Biochemist: The target is the yeast cell wall synthesis Kre9/Knh1-like N-terminal domain-containing protein from Nocardia: MRKVMERLQSLLRRVDALLRKPNVATTLSPDSILLTAPEEGDVWRVGDTVEVSWRVIGVTGHPLDVTLVHGRGRKIEDVAVLAARIPARDLSVRVIVPEVPAGQEYAVALVSSDPTEIRSRRFSISN

The starting binder is a nanobody, numbered sequentially along its chain: EVQLVESGGGLVQAGGSLRLSCVASGISLKSDRLAWYRQPPGNERDWVATISKVATDYADSVKGRFTVSRDNAKNTLYLQMNSLEPEDTATYYCWDRSDDIWGQGTLVTVSS

A model of the two together, with the target as the first chain:
């Protein structure tokens, strides 16, 4: 009993410290939203209308910016805004694939204002 | 080493203006996304504005009053704050997505 309580208190302190860090917001966690489309290996074509979809697992009131990103790690860059300030409860949004270079290593990012960012797996864009 | 240094904070009367600067050293601010946040006394950090290669965006509470911009030649991010209100009192921070780093902050106090 005592060791379980000590572990719980330690976990809560670590969670609290993480939530107070500037880059981890107090209102949205990575576990609150799960991107379901696009999936790894999907191919989008420039100019097509495609669907970005997600599930909400926790409670969130923050609207989401839906952005197209390219690259990995420190080389990741925003390429386009696909939709802005979408209510998370919408669970999906239809977007037009923008004119970007064909290639691999694209992902969709759902970005809240706190600035939590949740990314899809990588997919390709073709012409 | 990479640092972000905010400046331009101070005491100003309601209705006044301030321009904040965030100067980077050790890295280029050609990062694809930069932002301003603020932390009011005794409260959590709030998002203020974001600038990227593709867009700018603002919190509803500052839209129309604040303008974010950057000068890549000077490696500097700016926040022009107009029509300041006492509720804008906070420590203002800049943030760089690429390195996930924050500045030390600059205090803005708006008196009524």

Structural biologist: All structures and binding effects here are predicted from modelled interfaces, not measured.

Biochemist: The first step makes binder substitutions R33->Y in CDR1, K53->Y and A55->D in CDR2, and W95->F in CDR3. R33 and K53 form salt bridges with target D78 and E77, A55 grazes target V81, and W95 rests on target P115. Is the predicted complex more or less stable?

Structural biologist: Less stable, with no reliable pose, so the start remains the working design. Removing two positive charges from an acidic strand is a plausible cost, but the four effects can't be separated.

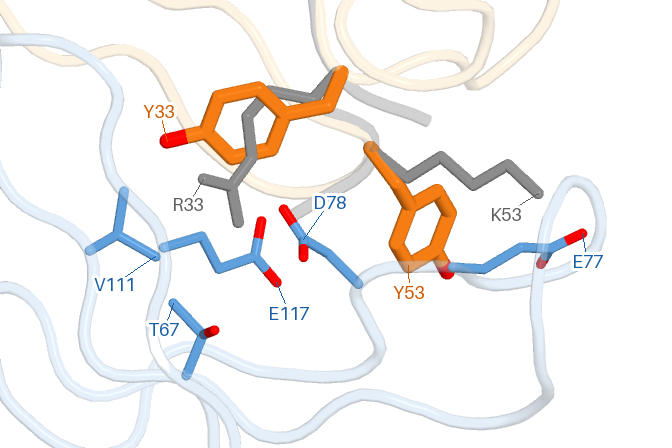
R33->Y and K53->Y overlaid on the earlier pose near target E77 and D78, with old side chains gray, new ones orange and target residues blue. The close-ups each come from a single predicted structure, whose polar contacts are dashed; a bond that most other predictions lack is treated as absent in the text.

Biochemist: Next are D32->N and S52->T. Binder D32 lies against target E77 and hydrogen-bonds to the backbone of target D78, despite their like charges. Binder S52 brushes that aspartate. Where does the variant land relative to the working design?

Structural biologist: Below it in predicted binding. The model can't place it convincingly, and the old contacts don't explain why such conservative changes lose.

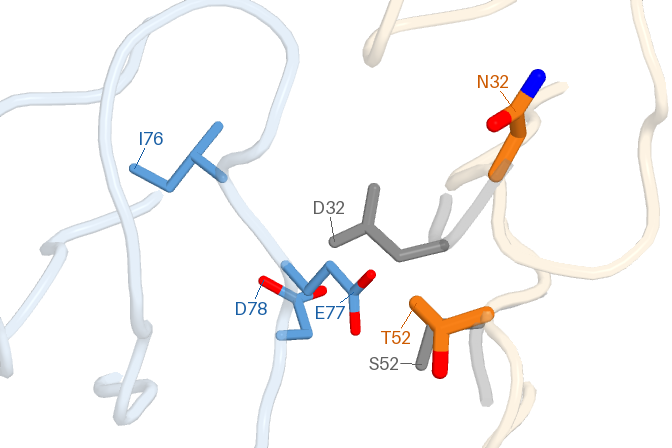
D32->N and S52->T overlaid on the earlier pose near target E77 and D78.

Biochemist: Take D32->L, S52->A, D57->E and R97->D. Binder D32 and S52 sit by target D78, D57 is near target D65, and R97 bridges target D78 and E117. Which way does predicted affinity move?

Structural biologist: Downward, without a trustworthy pose. An aspartate at binder position 97 would face two acids, so repulsion is a likely contributor.

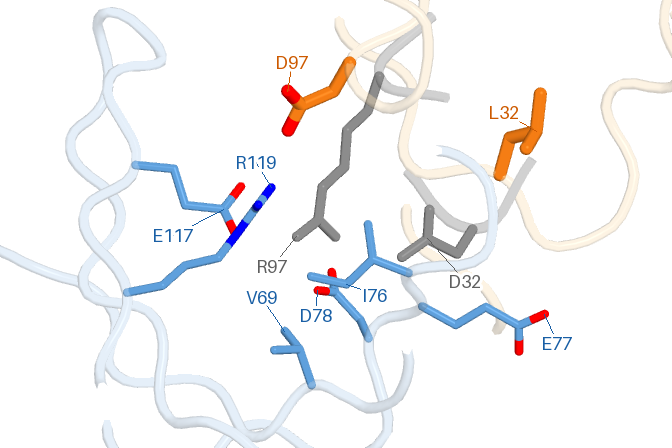
R97->D and D32->L overlaid on the earlier pose near target D78 and E117.

Biochemist: Now K53->N, A55->R, S98->N and D99->Y. Binder K53 pairs with target E77 and A55 grazes target V81. In CDR3, S98 just reaches target R74, and D99 forms a salt bridge with it. Is predicted binding stronger or weaker?

Structural biologist: Much stronger, and this becomes the working design. Binder R55 pairs with target D65 and lies on V81. Binder N98 hydrogen-bonds to the backbone of target R74 and I76, Y99 rests against that arginine, and N53 makes only light contact. The pose shifts, with binder S31 replacing D32 against target E77. The new charge pair and backbone bonds probably outweigh the two lost salt bridges, though the credit is shared.

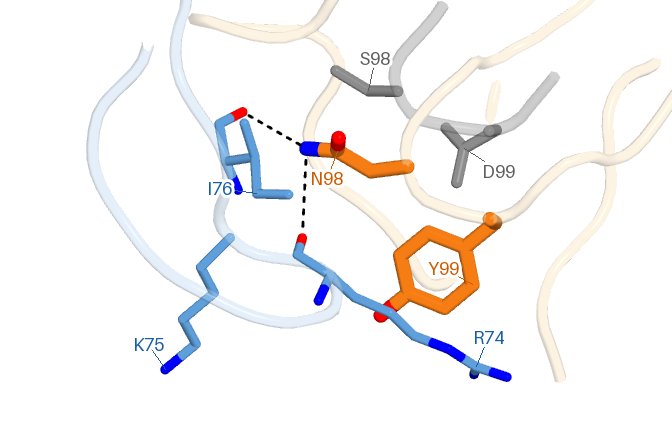
S98->N and D99->Y beside target R74, K75 and I76.

Biochemist: Suppose V54->W, R55->Y, N98->E and Y99->D go in. Binder V54 lies along the target strand from D78 to V81, and the other three hold target D65 and the R74 loop. Is the modelled complex more or less stable?

Structural biologist: Far less stable, with no credible pose. Tryptophan may crowd the strand, and tyrosine can't keep the salt bridge. Offering acids to target R74 doesn't rescue the combination.

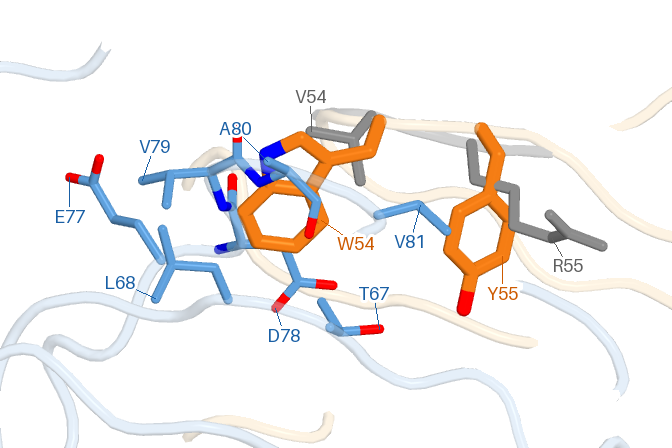
V54->W and R55->Y overlaid on the earlier pose near target D78 to V81.

Biochemist: What about N53->S and V54->R? Binder N53 skims target E77 and D78, while V54 covers the adjoining strand residues. Where does this one land?

Structural biologist: Far below the working design in the predictions, and its placement is uncertain. I suspect a long, charged arginine suits target V79, A80 and V81 poorly, though it isn't tested alone.

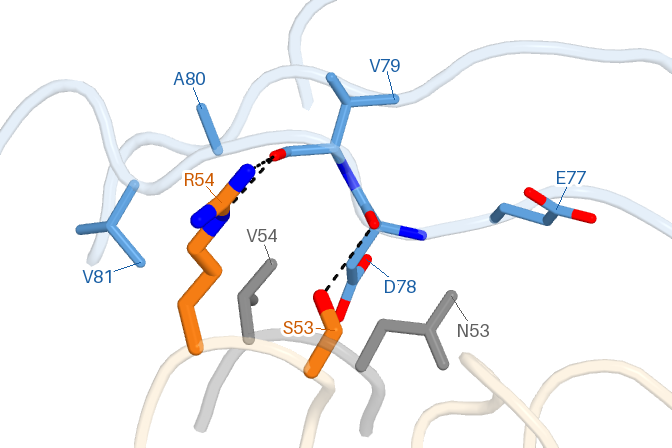
V54->R and N53->S beside target E77 to V81.

Biochemist: Then come S31->G, T50->F, V54->S and Y99->N. The old binder side chains meet target E77, the edge of P115, the D78 to V81 strand and R74, respectively. Which direction does computed affinity take?

Structural biologist: Sharply downward, with no dependable pose. Three contacting side chains shrink while a marginal one grows bulky, so lost packing and crowding are both possible.

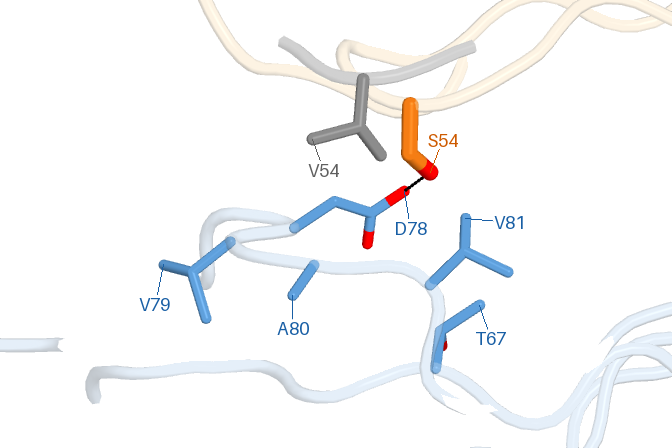
V54->S beside target D78 to V81.

Biochemist: Consider R55->Y with W95->I. Binder R55 pairs with target D65 and touches V81, and binder W95 lies on target P115. Stronger or weaker in the model?

Structural biologist: Much weaker, and no pose is convincing. The pair gives up a charge match and a broad ring of the kind that stacks well on proline; either could matter.

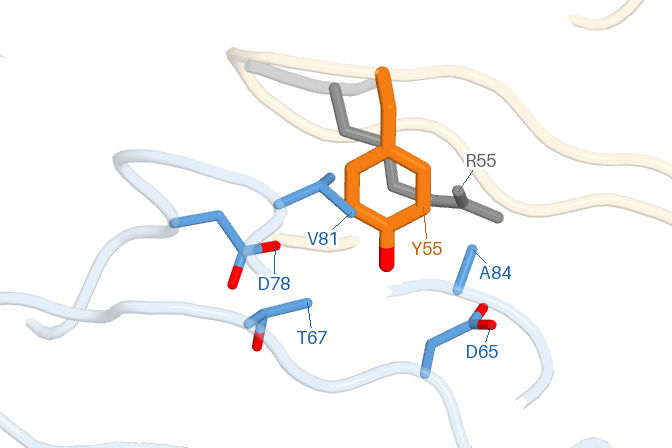
R55->Y near target D65 and V81.

Biochemist: Next, R33->K and D57->L. Binder R33 now bridges target D78 and E117 and touches V111. Binder D57 sits near the like-charged target D65. Would the predicted complex be more or less stable?

Structural biologist: More stable, so both enter the working design. Binder K33 keeps the bridge to target E117 and settles on P115, while binder R97 packs against that glutamate. L57 has no lasting contact. Relief of repulsion near target D65 may help, as may the slimmer lysine, even though binder S52 loses a hydrogen bond to target D78.

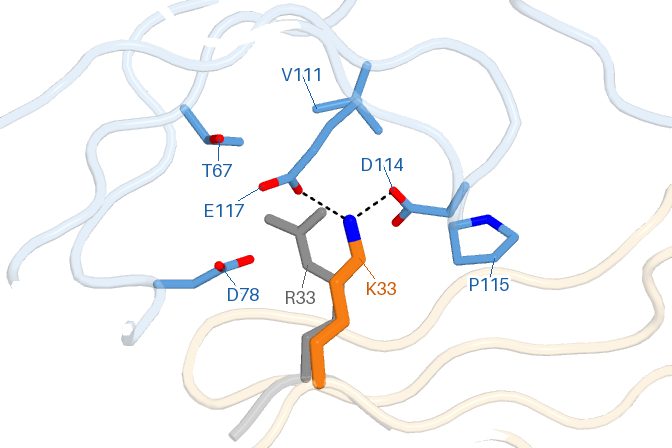
R33->K among target D78, P115 and E117.

Biochemist: Now K33->R with N53->S. Binder K33 contacts target P115 and E117, and N53 skims target E77 and D78. Where does that land?

Structural biologist: Below the working design, by prediction. Binder R33 regains target D78 and V111, but binder R97 stops packing on target E117. S53 touches as lightly as asparagine did. That hints at a preference for lysine at 33, despite arginine's extra salt bridge, without isolating it.

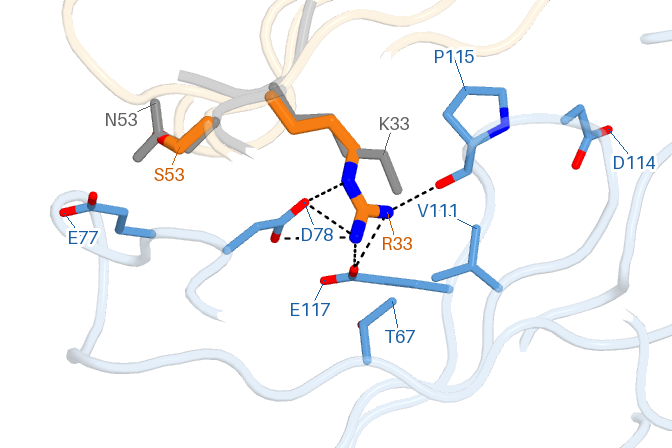
K33->R and N53->S near target E77, D78 and E117.

Biochemist: Take R97->S and N98->S. Binder R97 bridges target D78 and E117 and bonds to the I76 backbone. Binder N98 bonds to the backbone of target R74 and I76. Which way does expected affinity go?

Structural biologist: Downward. Binder S97 has no steady partner, and S98 keeps only the bond to target R74. Serine seems too short for this network, and new salt bridges from binder D32 and D100 to target K75 and K21 don't compensate.

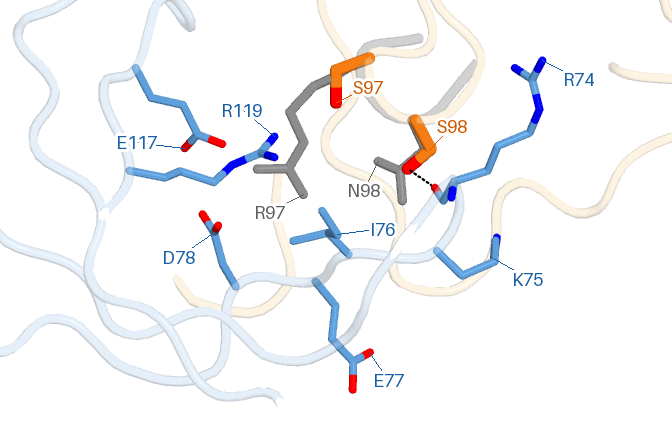
R97->S and N98->S near target R74, I76, D78 and E117.

Biochemist: How about N53->Y and L57->H in CDR2? The asparagine brushes target E77 and D78, and the leucine has no regular contact. Is modelled binding stronger or weaker?

Structural biologist: Much weaker. Binder Y53 only grazes target D78, H57 meets target S113, and R97 loses its packing on target E117. These modest changes don't explain so large a drop.

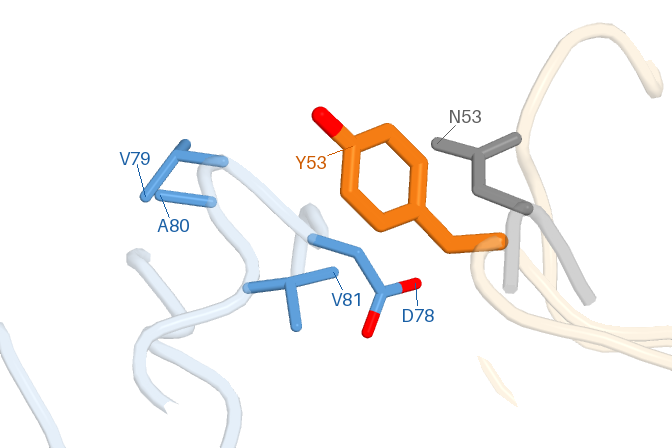
N53->Y near target D78 to V81, with the old binder overlaid on the new pose.

Biochemist: Suppose we have W95->Y and N98->Q. Binder W95 rests on target P115, and N98 grips the backbone of the target's R74 loop. More or less stable, as computed?

Structural biologist: Far less stable. Binder Y95 loses steady contact, and Q98 still leans on target R74 but bonds only to I76. The pose shifts, and binder R97 loses its bridge to target D78. Ring size and amide reach may both matter for seating CDR3.

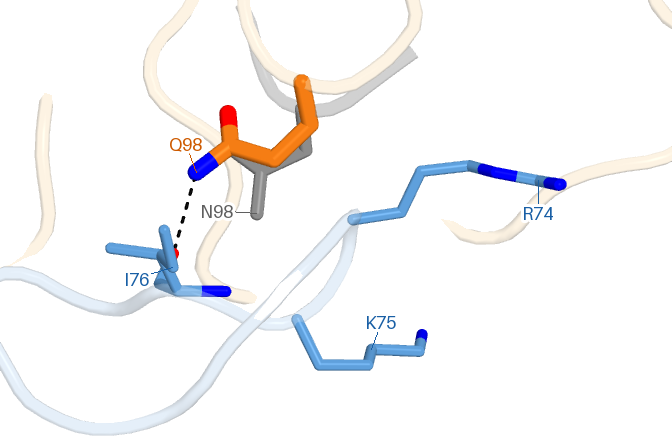
N98->Q beside target R74, K75 and I76.

Biochemist: Next are S31->T and R97->F. Binder S31 lies against target E77, and R97 links target I76, D78 and E117. Where does this variant fall?

Structural biologist: Below the working design in predicted binding, with a shifted pose. Binder T31 keeps its contact. F97 packs on target E117 but can supply neither the salt bridges nor the side-chain hydrogen bond, which is the likelier cost.

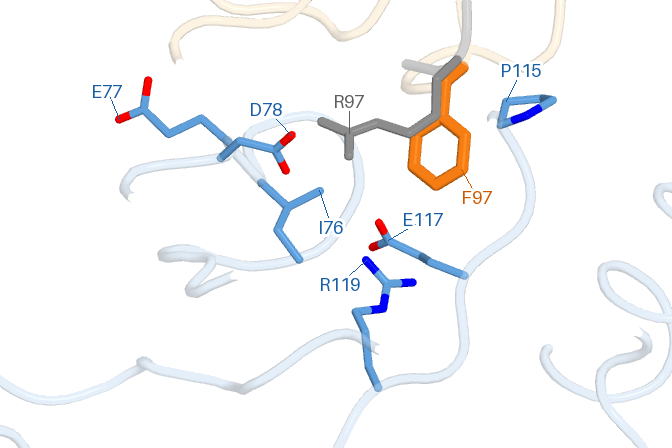
R97->F near target I76, D78 and E117.

Biochemist: Then S52->Y and N98->Y. Binder S52 sits against target D78, and N98 bonds to the backbone of target R74 and I76. Which way does predicted affinity move?

Structural biologist: Steeply downward, with no reliable pose. Both small polar residues lie close to the target, so there may be no room for rings.

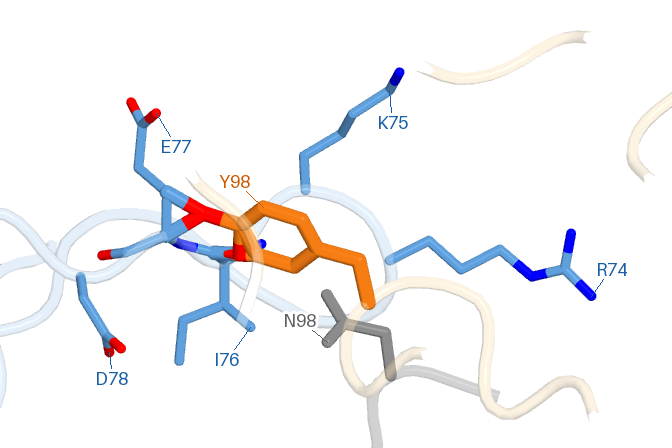
N98->Y near target R74 to D78.

Biochemist: Consider K33->R, N53->K, R97->Y and N98->Q. Binder K33 meets target P115 and E117, N53 skims target E77, R97 bridges target D78 and E117, and N98 holds the target's R74 loop. Stronger or weaker in the prediction?

Structural biologist: Much weaker. Binder R33 and K53 form salt bridges, and Y97 hydrogen-bonds to target R74 and R119. But Q98 hardly reaches the loop, the pose moves, and binder Y37 and R55 lose packing on target P115 and D65. The new pairings apparently can't replace the old arrangement.

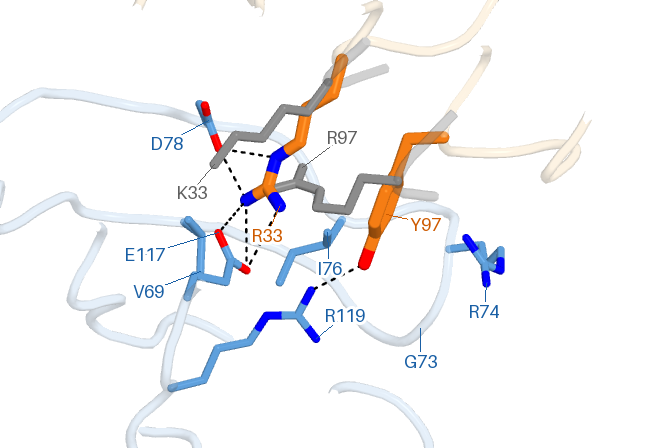
R97->Y and K33->R near target R74, D78, E117 and R119.

Biochemist: Now K33->R, A35->E, L57->H and D100->E. Binder K33 and A35 both touch target P115, with K33 also bridging E117. Binder L57 and D100 have no steady partners. Is the modelled complex more or less stable?

Structural biologist: Far less stable. Binder R33 keeps target E117, E35 pairs with target K21, and H57 and E100 make only glancing contacts. Binder positions 33, 35 and 95 all lose target P115, suggesting that covering this proline is worth more than the added salt bridge.

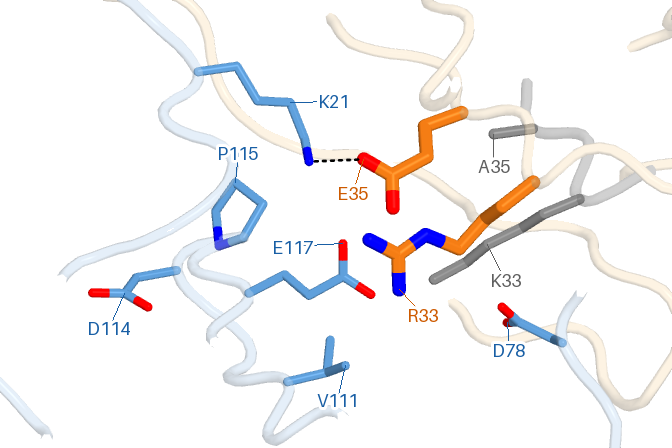
K33->R and A35->E near target K21, P115 and E117.

Biochemist: What of T50->K, V54->N, R97->Y and Y99->W? Binder T50 grazes target P115, V54 lines the target strand, R97 bridges the two target acids, and Y99 rests on target R74. Where does it land?

Structural biologist: Far below the working design in the predictions, without a credible pose. Losing both the valine's nonpolar contact and the arginine's charge could account for that, though no single cause is established.

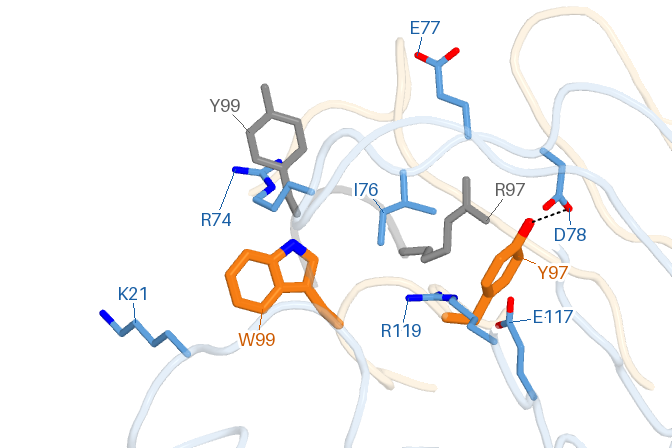
R97->Y and Y99->W near target R74, D78 and E117.

Biochemist: Take K30->S in CDR1 and S52->T in CDR2. Binder K30 has no steady contact, and S52 lies against target D78. Which direction does computed affinity move?

Structural biologist: Upward, and both are kept. Binder S30 stays clear of the target, and T52 still packs on target D78. Binder R97 trades packing on target E117 for I76, and V54 loses target V81. The contacts don't clearly explain the gain. S52->T lost earlier alongside D32->N, so its partners or the pose may matter.

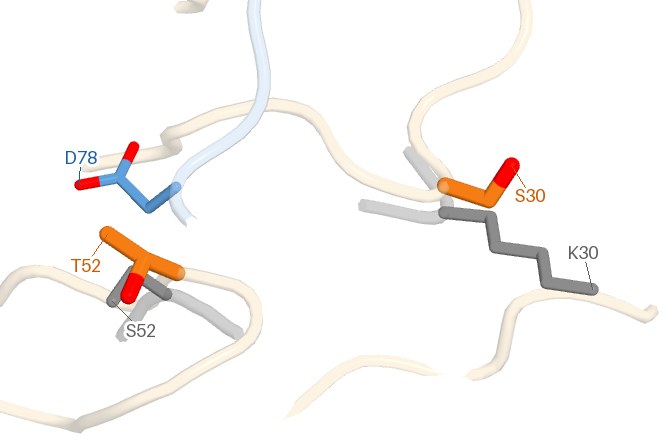
S52->T and K30->S, with target D78 drawn.

Biochemist: Which design is best overall?

Structural biologist: That last one, with a confidently modelled interface and predicted binding far above the start. It carries K30->S, R33->K, S52->T, K53->N, A55->R, D57->L, S98->N and D99->Y.

Its sequence is: EVQLVESGGGLVQAGGSLRLSCVASGISLSSDKLAWYRQPPGNERDWVATITNVRTLYADSVKGRFTVSRDNAKNTLYLQMNSLEPEDTATYYCWDRNYDIWGQGTLVTVSS

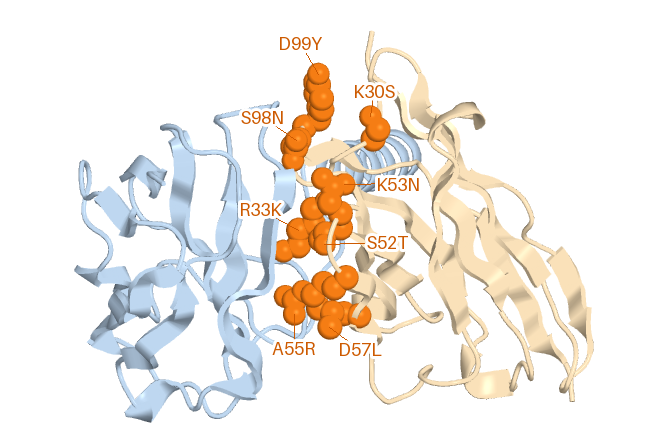
The whole final complex, with the target pale blue, the binder pale orange and side chains that differ from the start as orange spheres.

Biochemist: So what does this target want from a binder?

Structural biologist: The predictions favor well-placed positive charges: binder R97 between target D78 and E117, K33 at target E117, and R55 at target D65. They favor covering target P115 with binder W95, A35 and framework residues Y37 and W47. The target strand from E77 to A80 suits compact residues: binder S31 and N53 for hydrogen bonds, T52 and V54 for packing. The target's R74 loop suits binder N98, whose amide reaches its backbone, with Y99 alongside.

Substitutions always come in groups here, so each preference is an inference. Still, the predictions argue against replacing binder V54, W95, R97 or N98, putting rings at binder positions 52 to 55, or adding salt bridges at the expense of the packing around target P115.